Shaping a minibinder against a DUF3293 protein from Idiomarina

The surface covered by this binder ran from a loop along a short strand, through another loop and onto a helix, mixing charged side chains with small hydrophobic patches. It belonged to a DUF3293 domain-containing protein from Idiomarina, and an 82-residue minibinder faced it with its first two helices.

The target sequence was: MIVDSELLKAYKNTNYTILARPELCVRIGEAELALREIYPGYSSFCIVTAYNPKSKKTPEADNRRASQRLLQRLKSMSDAHLCAKTVAEDPQQKWPDERGFLVANLSKQDALALGQEFSQHAIVWLQEPRFRAEILICDEV

The starting binder was: VIEWLYEAYRAIFRLLRRAEKNGDENIAAMLYAFYLRVIRLIRADDRRRAFDDDDDDDDDDFWADARDFRRDLKRLFAFLAQ

The two are predicted to dock like this:
Amino acid sequence: MIVDSELLKAYKNTNYTILARPELCVRIGEAELALREIYPGYSSFCIVTAYNPKSKKTPEADNRRASQRLLQRLKSMSDAHLCAKTVAEDPQQKWPDERGFLVANLSKQDALALGQEFSQHAIVWLQEPRFRAEILICDEV
Amino acid sequence: VIEWLYEAYRAIFRLLRRAEKNGDENIAAMLYAFYLRVIRLIRADDRRRAFDDDDDDDDDDFWADARDFRRDLKRLFAFLAQ
Repeated sequence: MIVDSELLKAYKNTNYTILARPELCVRIGEAELALREIYPGYSSFCIVTAYNPKSKKTPEADNRRASQRLLQRLKSMSDAHLCAKTVAEDPQQKWPDERGFLVANLSKQDALALGQEFSQHAIVWLQEPRFRAEILICDEV
Repeated sequence: VIEWLYEAYRAIFRLLRRAEKNGDENIAAMLYAFYLRVIRLIRADDRRRAFDDDDDDDDDDFWADARDFRRDLKRLFAFLAQ
């Protein structure tokens, strides 16, 4: 695994806010069954971002451009269902907020490939039966 | 906007997160049911407000559900305070 233990701690400490109505907040390891209520009919969701590729702090303008490319990429994927915008927040504020997207209906393989395309070490994955948020590592072995 | 519903949502969320962190599975299950109920009420309130229309049947059902929820939530909070 290329992801080190400090990066995994950062993911586990991150607050993920899904900008649905009402907003849903989740941390890694927590179940979010409200997704079934708000977005019925999907067996899985992922949270993906284009912010801070390679886990390096990146200027906001570059992050916004990358996020726009991710949005266009998602729109080009006929099976991807864009559900909501997300914000990943570090409660210790060591990292600025990272904007992202909650996407339904991607296969686990396609979600991982998407994260790798945008140079992310990991994505957040949520699937039935409980939609428990878990980290999936995008990097090879 | 019904501020009481949002206050209830935030209170339930905090208690649910605490119950899950502590491993209190029975308390978490009770709170999760109320969590889903308040989300449904907030979304129903948004839908009835988005349609500026004179049909009141949905309003009567909404207010009855909100009243029942408030009563049941008060009972839950009293139980949890023991």

Every structure and binding outcome here came from computation, not experiment. Each variant was compared with the parent sequence, meaning the best design up to that point, and all changes were made in the binder.

The first variant was Tyr9Trp, in helix 1, where the tyrosine rested on the target's Pro22 and hydrogen-bonded to the backbone of Glu23. The change was predicted to diminish binding. No reliable complex emerged, perhaps because the larger indole could not reproduce the tyrosine's fit and hydrogen bond.

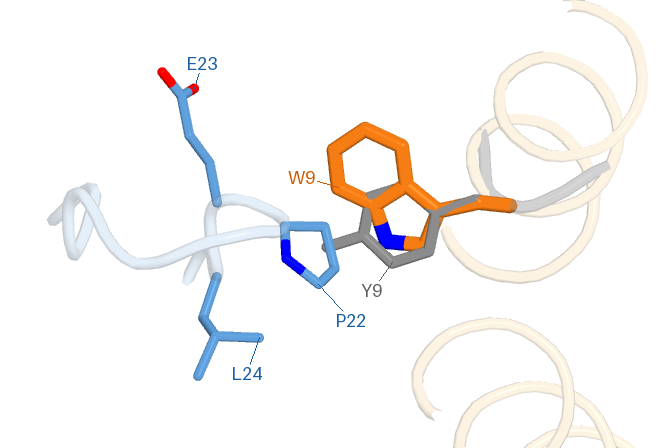
Tyr9Trp overlaid on the parent's pose near the target's Pro22, Glu23 and Leu24, with the old side chain gray, the new one orange and target residues blue. The close-ups each come from a single predicted structure, whose polar contacts are dashed; only those that persist from model to model count as bonds in the text.

Leu36Asn + Arg40His altered helix 2, where the leucine touched the target's Ala34 and the arginine formed a salt bridge with Glu37. This variant came out behind in the prediction, and its placement was uncertain. Losing either the hydrophobic contact or the charge pair could have been responsible.

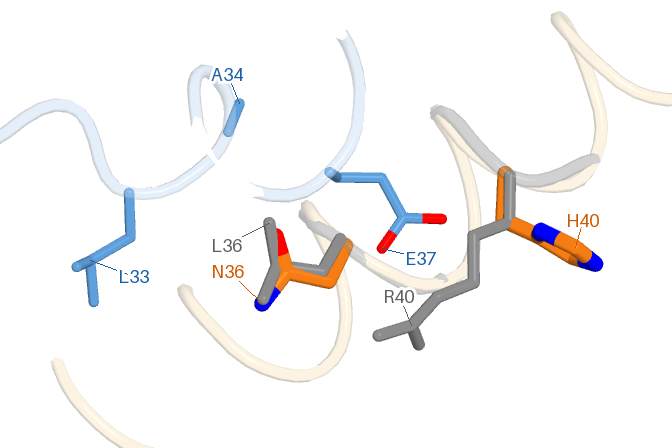
Leu36Asn + Arg40His overlaid on the parent's pose near the target's Leu33, Ala34 and Glu37.

Tyr35His replaced a helix 2 ring that lay against the target's Glu32 and hydrogen-bonded to it. Predicted affinity decreased. The model gave no dependable pose, though a small polar ring may have suited the neighboring hydrophobic residues poorly.

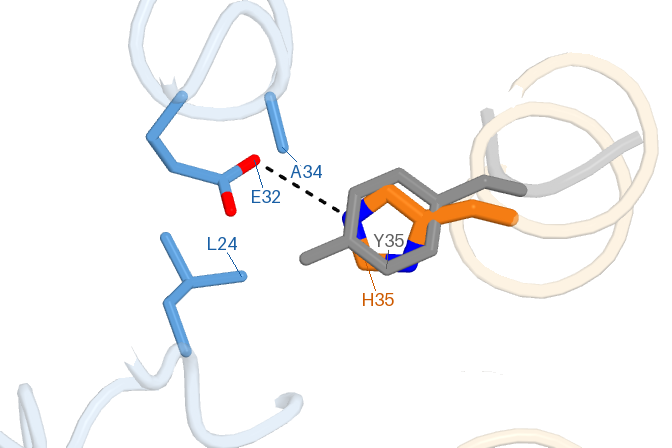
Tyr35His beside the target's Leu24, Glu32 and Ala34.

Arg17Tyr + Arg40Glu changed an arginine in each helix. Arg17 paired with the target's Glu30 while sitting near the like-charged Arg27, and Arg40 paired with Glu37. The variant was expected to be a weaker binder, and its docking was unresolved. Removing positive partners from these glutamates, and setting a negative charge opposite one, offered a plausible explanation.

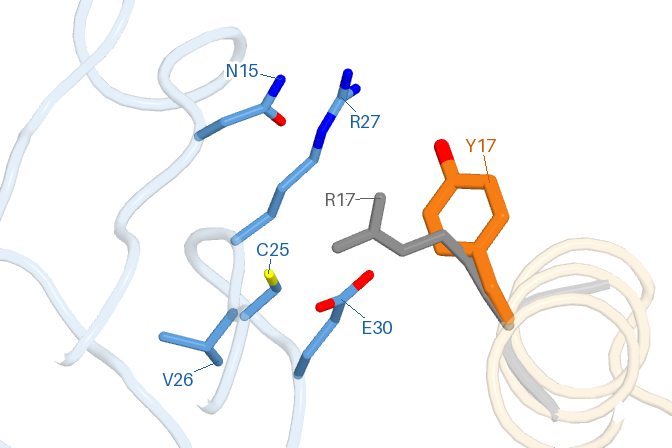
Arg17Tyr overlaid on the parent's pose near the target's Cys25, Arg27 and Glu30.

In Phe13Lys + Leu36Val, the outgoing phenylalanine lay on the target's Cys25 and the leucine on Ala34. Together the changes were predicted to boost binding. Lys13 formed a salt bridge with the target's Glu32, Val36 only grazed Glu37, and the binder's Tyr35 settled against Ala34. The new charge pair was an attractive explanation, although the smaller valine may also have made room. This became the parent sequence.

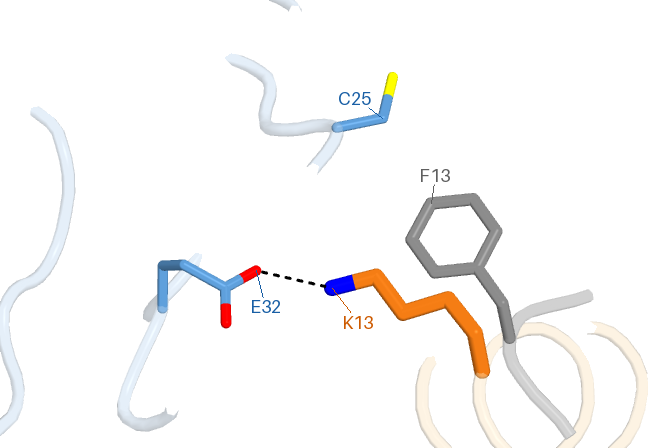
Phe13Lys beside the target's Cys25 and Glu32.

Next came Arg18Glu + Tyr35Leu. Arg18 had no lasting contact with the target, while Tyr35 hydrogen-bonded to the target's Glu32 and touched Ala34. The pair came out ahead in the prediction and was carried forward. Glu18 also stayed clear of the target, but Leu35 nestled against Leu33 and Ala34. The binder's Leu16 now met Leu33, and its Arg17 reached Glu32 and the backbone of Ala31, although its Arg43 left Ile38. Leucine may have fitted this hydrophobic patch better than a ring, but an indirect effect of Glu18 remained possible.

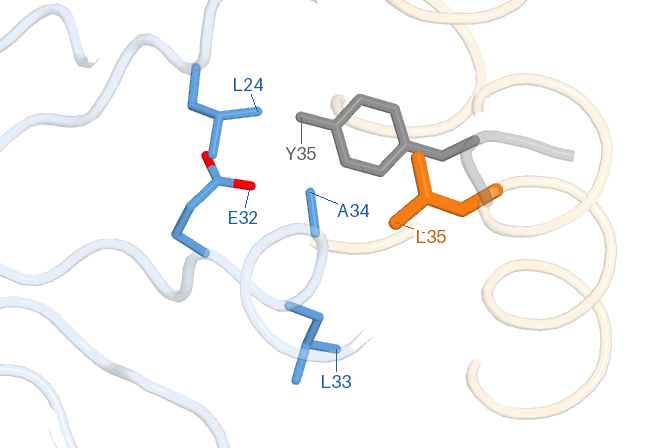
Tyr35Leu among the target's Leu24, Glu32, Leu33 and Ala34.

Tyr6Met + Lys13Leu replaced a helix 1 tyrosine that hydrogen-bonded to the target's Arg21 and touched Pro22, along with the lysine paired with Glu32. Predicted affinity decreased sharply, and no trustworthy pose remained. Neither hydrophobic replacement could supply its predecessor's polar interaction, so either might have mattered.

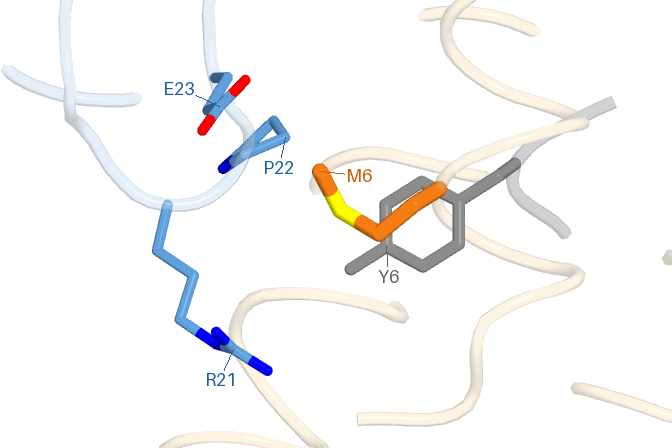
Tyr6Met beside the target's Arg21, Pro22 and Glu23.

Leu16Met + Glu20Gln lay farther along helix 1, where the leucine touched the target's Leu33 and the glutamate now formed a salt bridge with Arg130. A weaker binder was expected. Met16 kept the Leu33 contact, but Gln20 merely brushed Ala31, Leu33 and Arg130. The binder's Arg17 also lost hold of Ala31 and Glu32, and its Asp46 stopped resting on Arg21. Glutamine may have given up the charge pair without offering much packing in return, though methionine could have contributed.

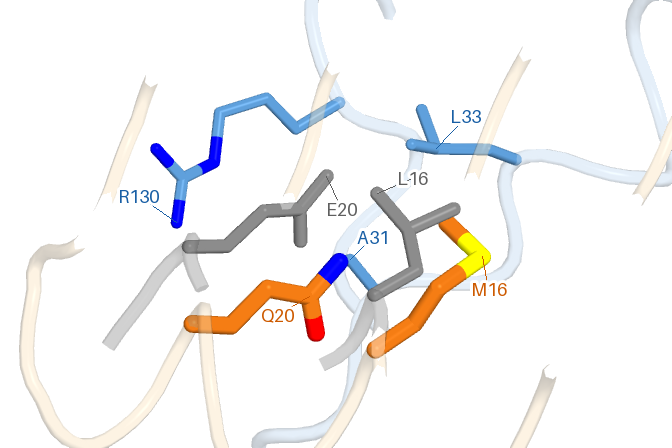
Leu16Met + Glu20Gln beside the target's Ala31, Leu33 and Arg130.

Lys13Val + Glu20Lys changed the binder's partners for the target's Glu32 and Arg130, respectively. The prediction put this variant far behind, without a credible binding arrangement. Valine could not pair with Glu32, and a lysine near Arg130 would probably have been repelled.

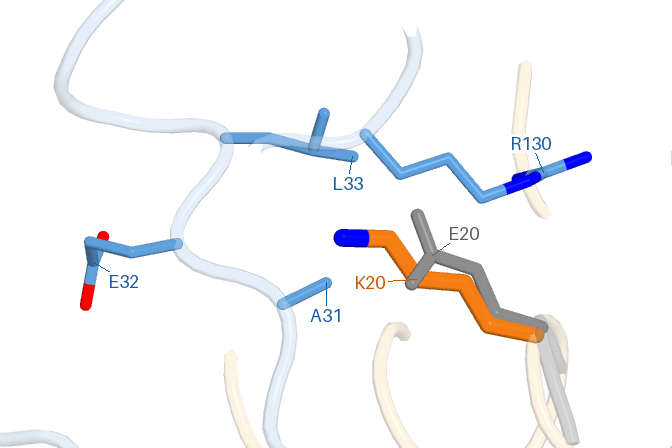
Glu20Lys overlaid on the parent's pose near the target's Ala31, Glu32, Leu33 and Arg130.

Lys13Trp + Glu20Tyr put aromatic rings in place of those same salt-bridging residues. This was predicted to diminish binding greatly. The complex was too uncertain to inspect, so lost charge pairing and excess bulk both remained candidate causes.

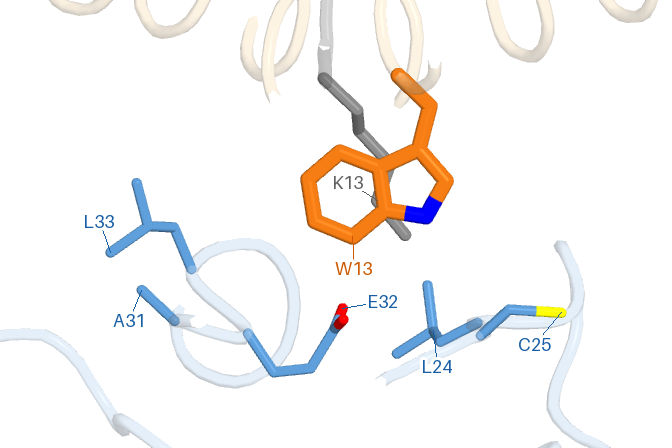
Lys13Trp near the target's Leu24, Cys25, Glu32 and Leu33.

Tyr9Asn + Tyr32Ile exchanged a tyrosine in each helix. Tyr9 contacted the target's Pro22 and the Glu23 backbone, while Tyr32 lay on Leu33. The result was expected to be a much weaker binder, with no settled orientation. The shorter side chains may have failed to span the gap, but their separate effects were unknown.

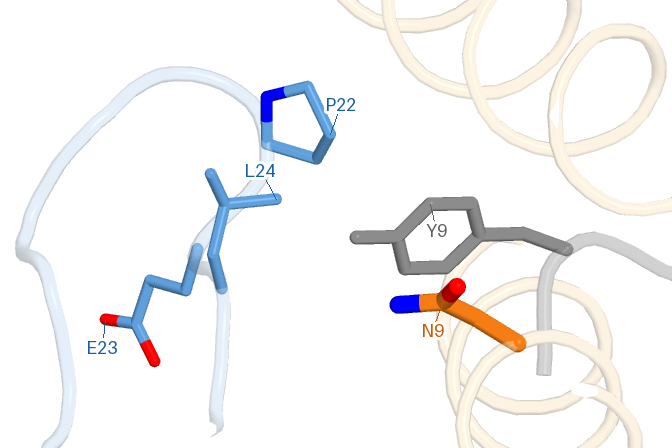
Tyr9Asn beside the target's Pro22, Glu23 and Leu24.

Tyr6Phe + Glu20Lys removed the hydroxyl from the tyrosine that met the target's Arg21 and Pro22, and reversed the charge facing Arg130. Predicted affinity decreased steeply, and the binder could not be placed with confidence. Lys20 had now appeared in two unfavorable pairs, consistent with repulsion, so the cost of the missing hydroxyl could not be judged.

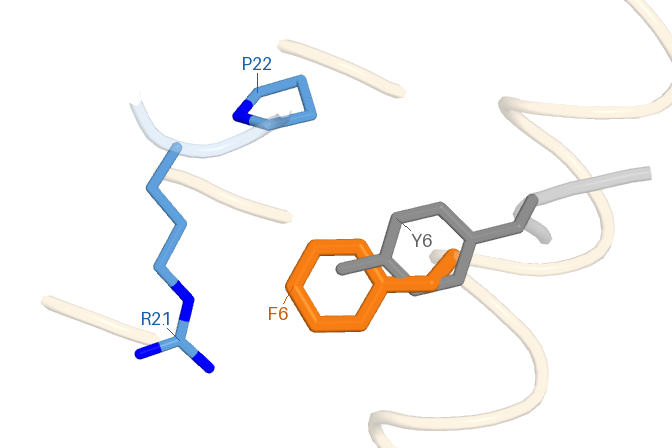
Tyr6Phe beside the target's Arg21 and Pro22.

Leu16Lys changed only the leucine lying against the target's Leu33. It came out far behind in the prediction. Although no reliable structure was available, this single change suggested that the hydrophobic contact tolerated a charged group poorly.

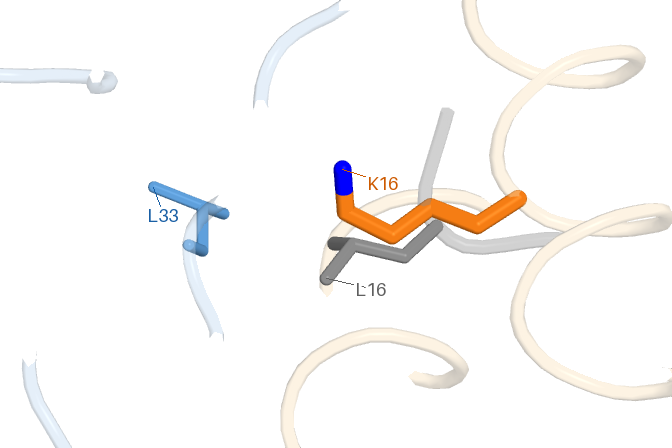
Leu16Lys beside the target's Leu33.

Tyr6Lys + Leu16Ala revisited the tyrosine at the target's Arg21 and Pro22 and the leucine at Leu33. The pair was predicted to diminish binding substantially. Neither new residue kept a consistent contact. The binder's Tyr9 lost its hydrogen bond, Leu35 left Ala34, and Asp46 no longer rested on Arg21, while Glu20 found Arg132 and Arg43 regained Ile38. Alanine was probably too short to reach Leu33, and lysine was an unlikely partner for Arg21.

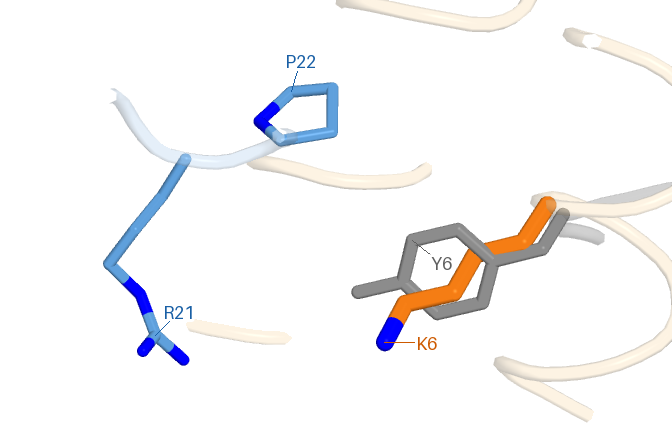
Tyr6Lys beside the target's Arg21 and Pro22.

Glu20Leu put a hydrophobic side chain in place of the glutamate paired with the target's Arg130. Predicted affinity increased greatly, making this the new parent sequence. Leu20 lay against Arg130, the binder's Glu25 took over the salt bridge, and its Ile39 gained contact with Ile38. An arginine offers a hydrocarbon stem as well as a charged tip, and this arrangement plausibly made use of both. The earlier glutamine, lysine and tyrosine may have been too polar or bulky for that role, though each had come with another change.

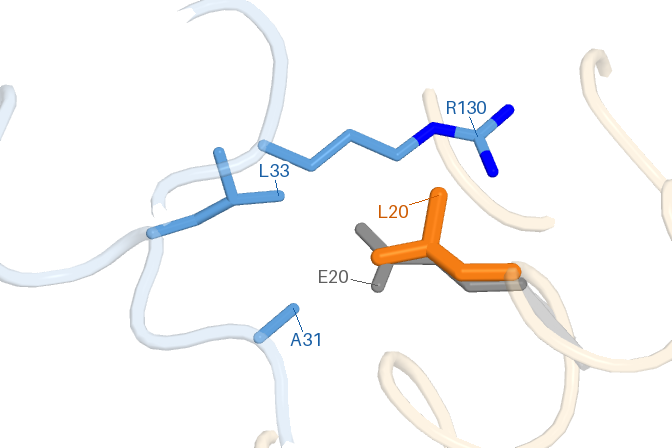
Glu20Leu beside the target's Ala31, Leu33 and Arg130.

Leu20Glu + Tyr32Glu placed acids where the leucine met the target's Arg130 and the tyrosine covered Leu33 and Arg36. This variant was expected to be a far weaker binder. The binder's new Glu32 touched Leu33 and paired with Arg130, but its Glu20 only skimmed Glu30, Ala31 and Arg132. Lys13 gained a hydrogen bond to the target's Cys25 backbone, while Leu16 lost Leu33 and Arg17 lost its links to the target's Ala31 and Glu32. The new polar contacts apparently could not repay these losses.

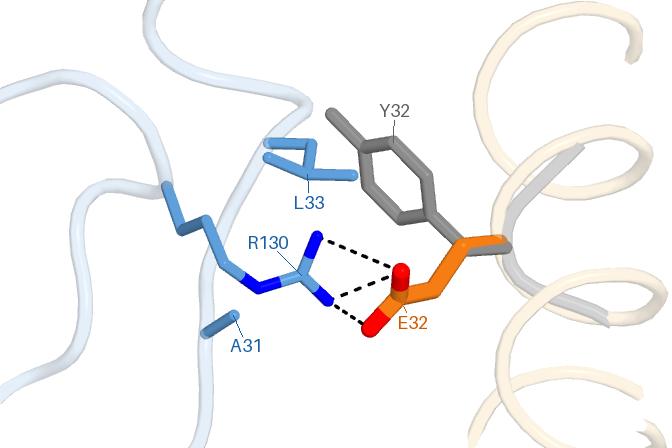
Tyr32Glu near the target's Ala31, Leu33 and Arg130, with the old binder overlaid on the new pose.

Tyr32Glu was then tested alone, replacing the ring on the target's Leu33 and Arg36 while keeping Leu20. Predicted affinity again decreased sharply, this time with no convincing pose. The change was therefore unfavorable by itself, probably because glutamate could not provide the ring's broad packing surface.

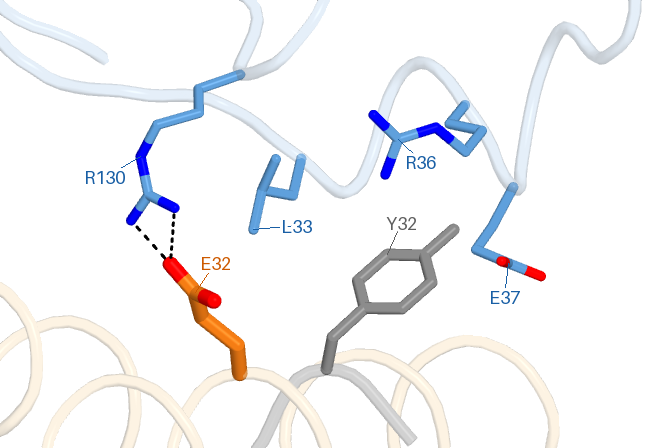
Tyr32Glu near the target's Leu33, Arg36, Glu37 and Arg130.

Leu35Tyr + Arg43Leu changed the leucine on the target's Leu33 and Ala34 and the helix 2 arginine that hydrogen-bonded to the Arg21 backbone. The combination came out far behind in the prediction, its position undetermined. Restoring the ring may have crowded the patch, and leucine could not make the arginine's hydrogen bond, but the two effects were not separated.

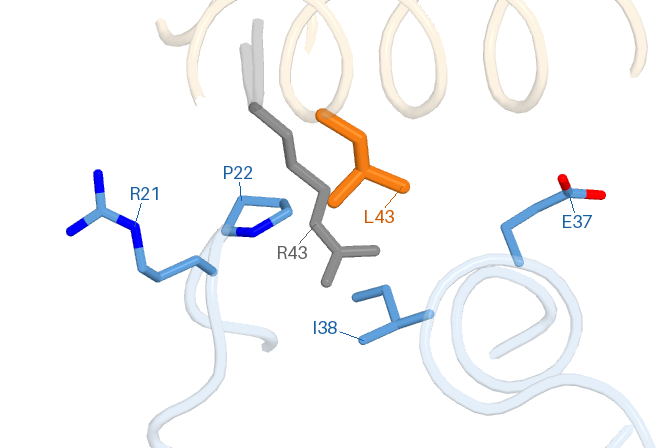
Arg43Leu near the target's Arg21, Pro22, Glu37 and Ile38.

The best design overall carried Phe13Lys + Arg18Glu + Glu20Leu + Tyr35Leu + Leu36Val. It had a confidently modelled interface and was expected to be a much stronger binder than the starting design.

Its sequence was: VIEWLYEAYRAIKRLLREALKNGDENIAAMLYAFLVRVIRLIRADDRRRAFDDDDDDDDDDFWADARDFRRDLKRLFAFLAQ

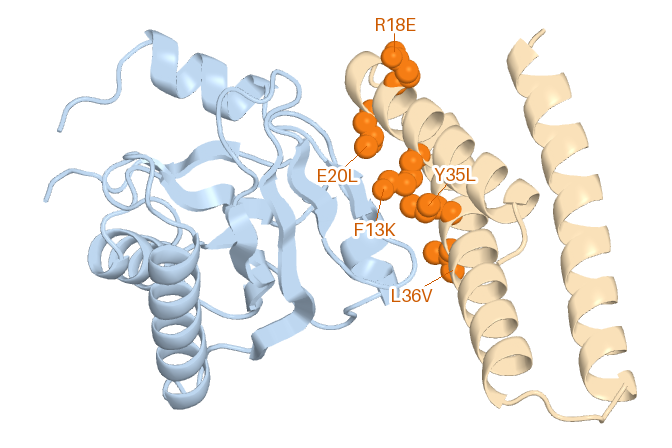
The whole final complex, with the target pale blue, the binder pale orange and side chains that differ from the start shown as orange spheres.

The predictions favored a hydrophobic center bordered by complementary charges. The binder's Leu16, Tyr32 and Leu35 covered the target's Leu33, with Leu35 also reaching Ala34. Beside them, the binder's Val36 and Ile39 met the target's helix, Ile39 and Ile42 touched Pro22, and Tyr9 combined packing on Pro22 with a hydrogen bond to the Glu23 backbone. At the target's Arg130, the preferred arrangement was a leucine at binder position 20, with the charge supplied by the binder's Glu25.

Around that center, the best model paired the binder's Lys13 and Arg17 with the target's Glu32, Arg17 also with Glu30, and Arg40 with Glu37. The binder's Arg43 held the backbone of the target's Arg21, and Asp46 paired with its side chain. Support for these positions came from modelled contacts and paired changes, so it was less direct. Tyr6 was less certain still, since it had no steady contact in the final model.

The clearest things to avoid, according to the predictions, were lysine at binder position 16, glutamate at 32, tryptophan at 9 and histidine at 35. Paired changes also argued against lysine at 20 and against giving up the positive charges at 13 and 40.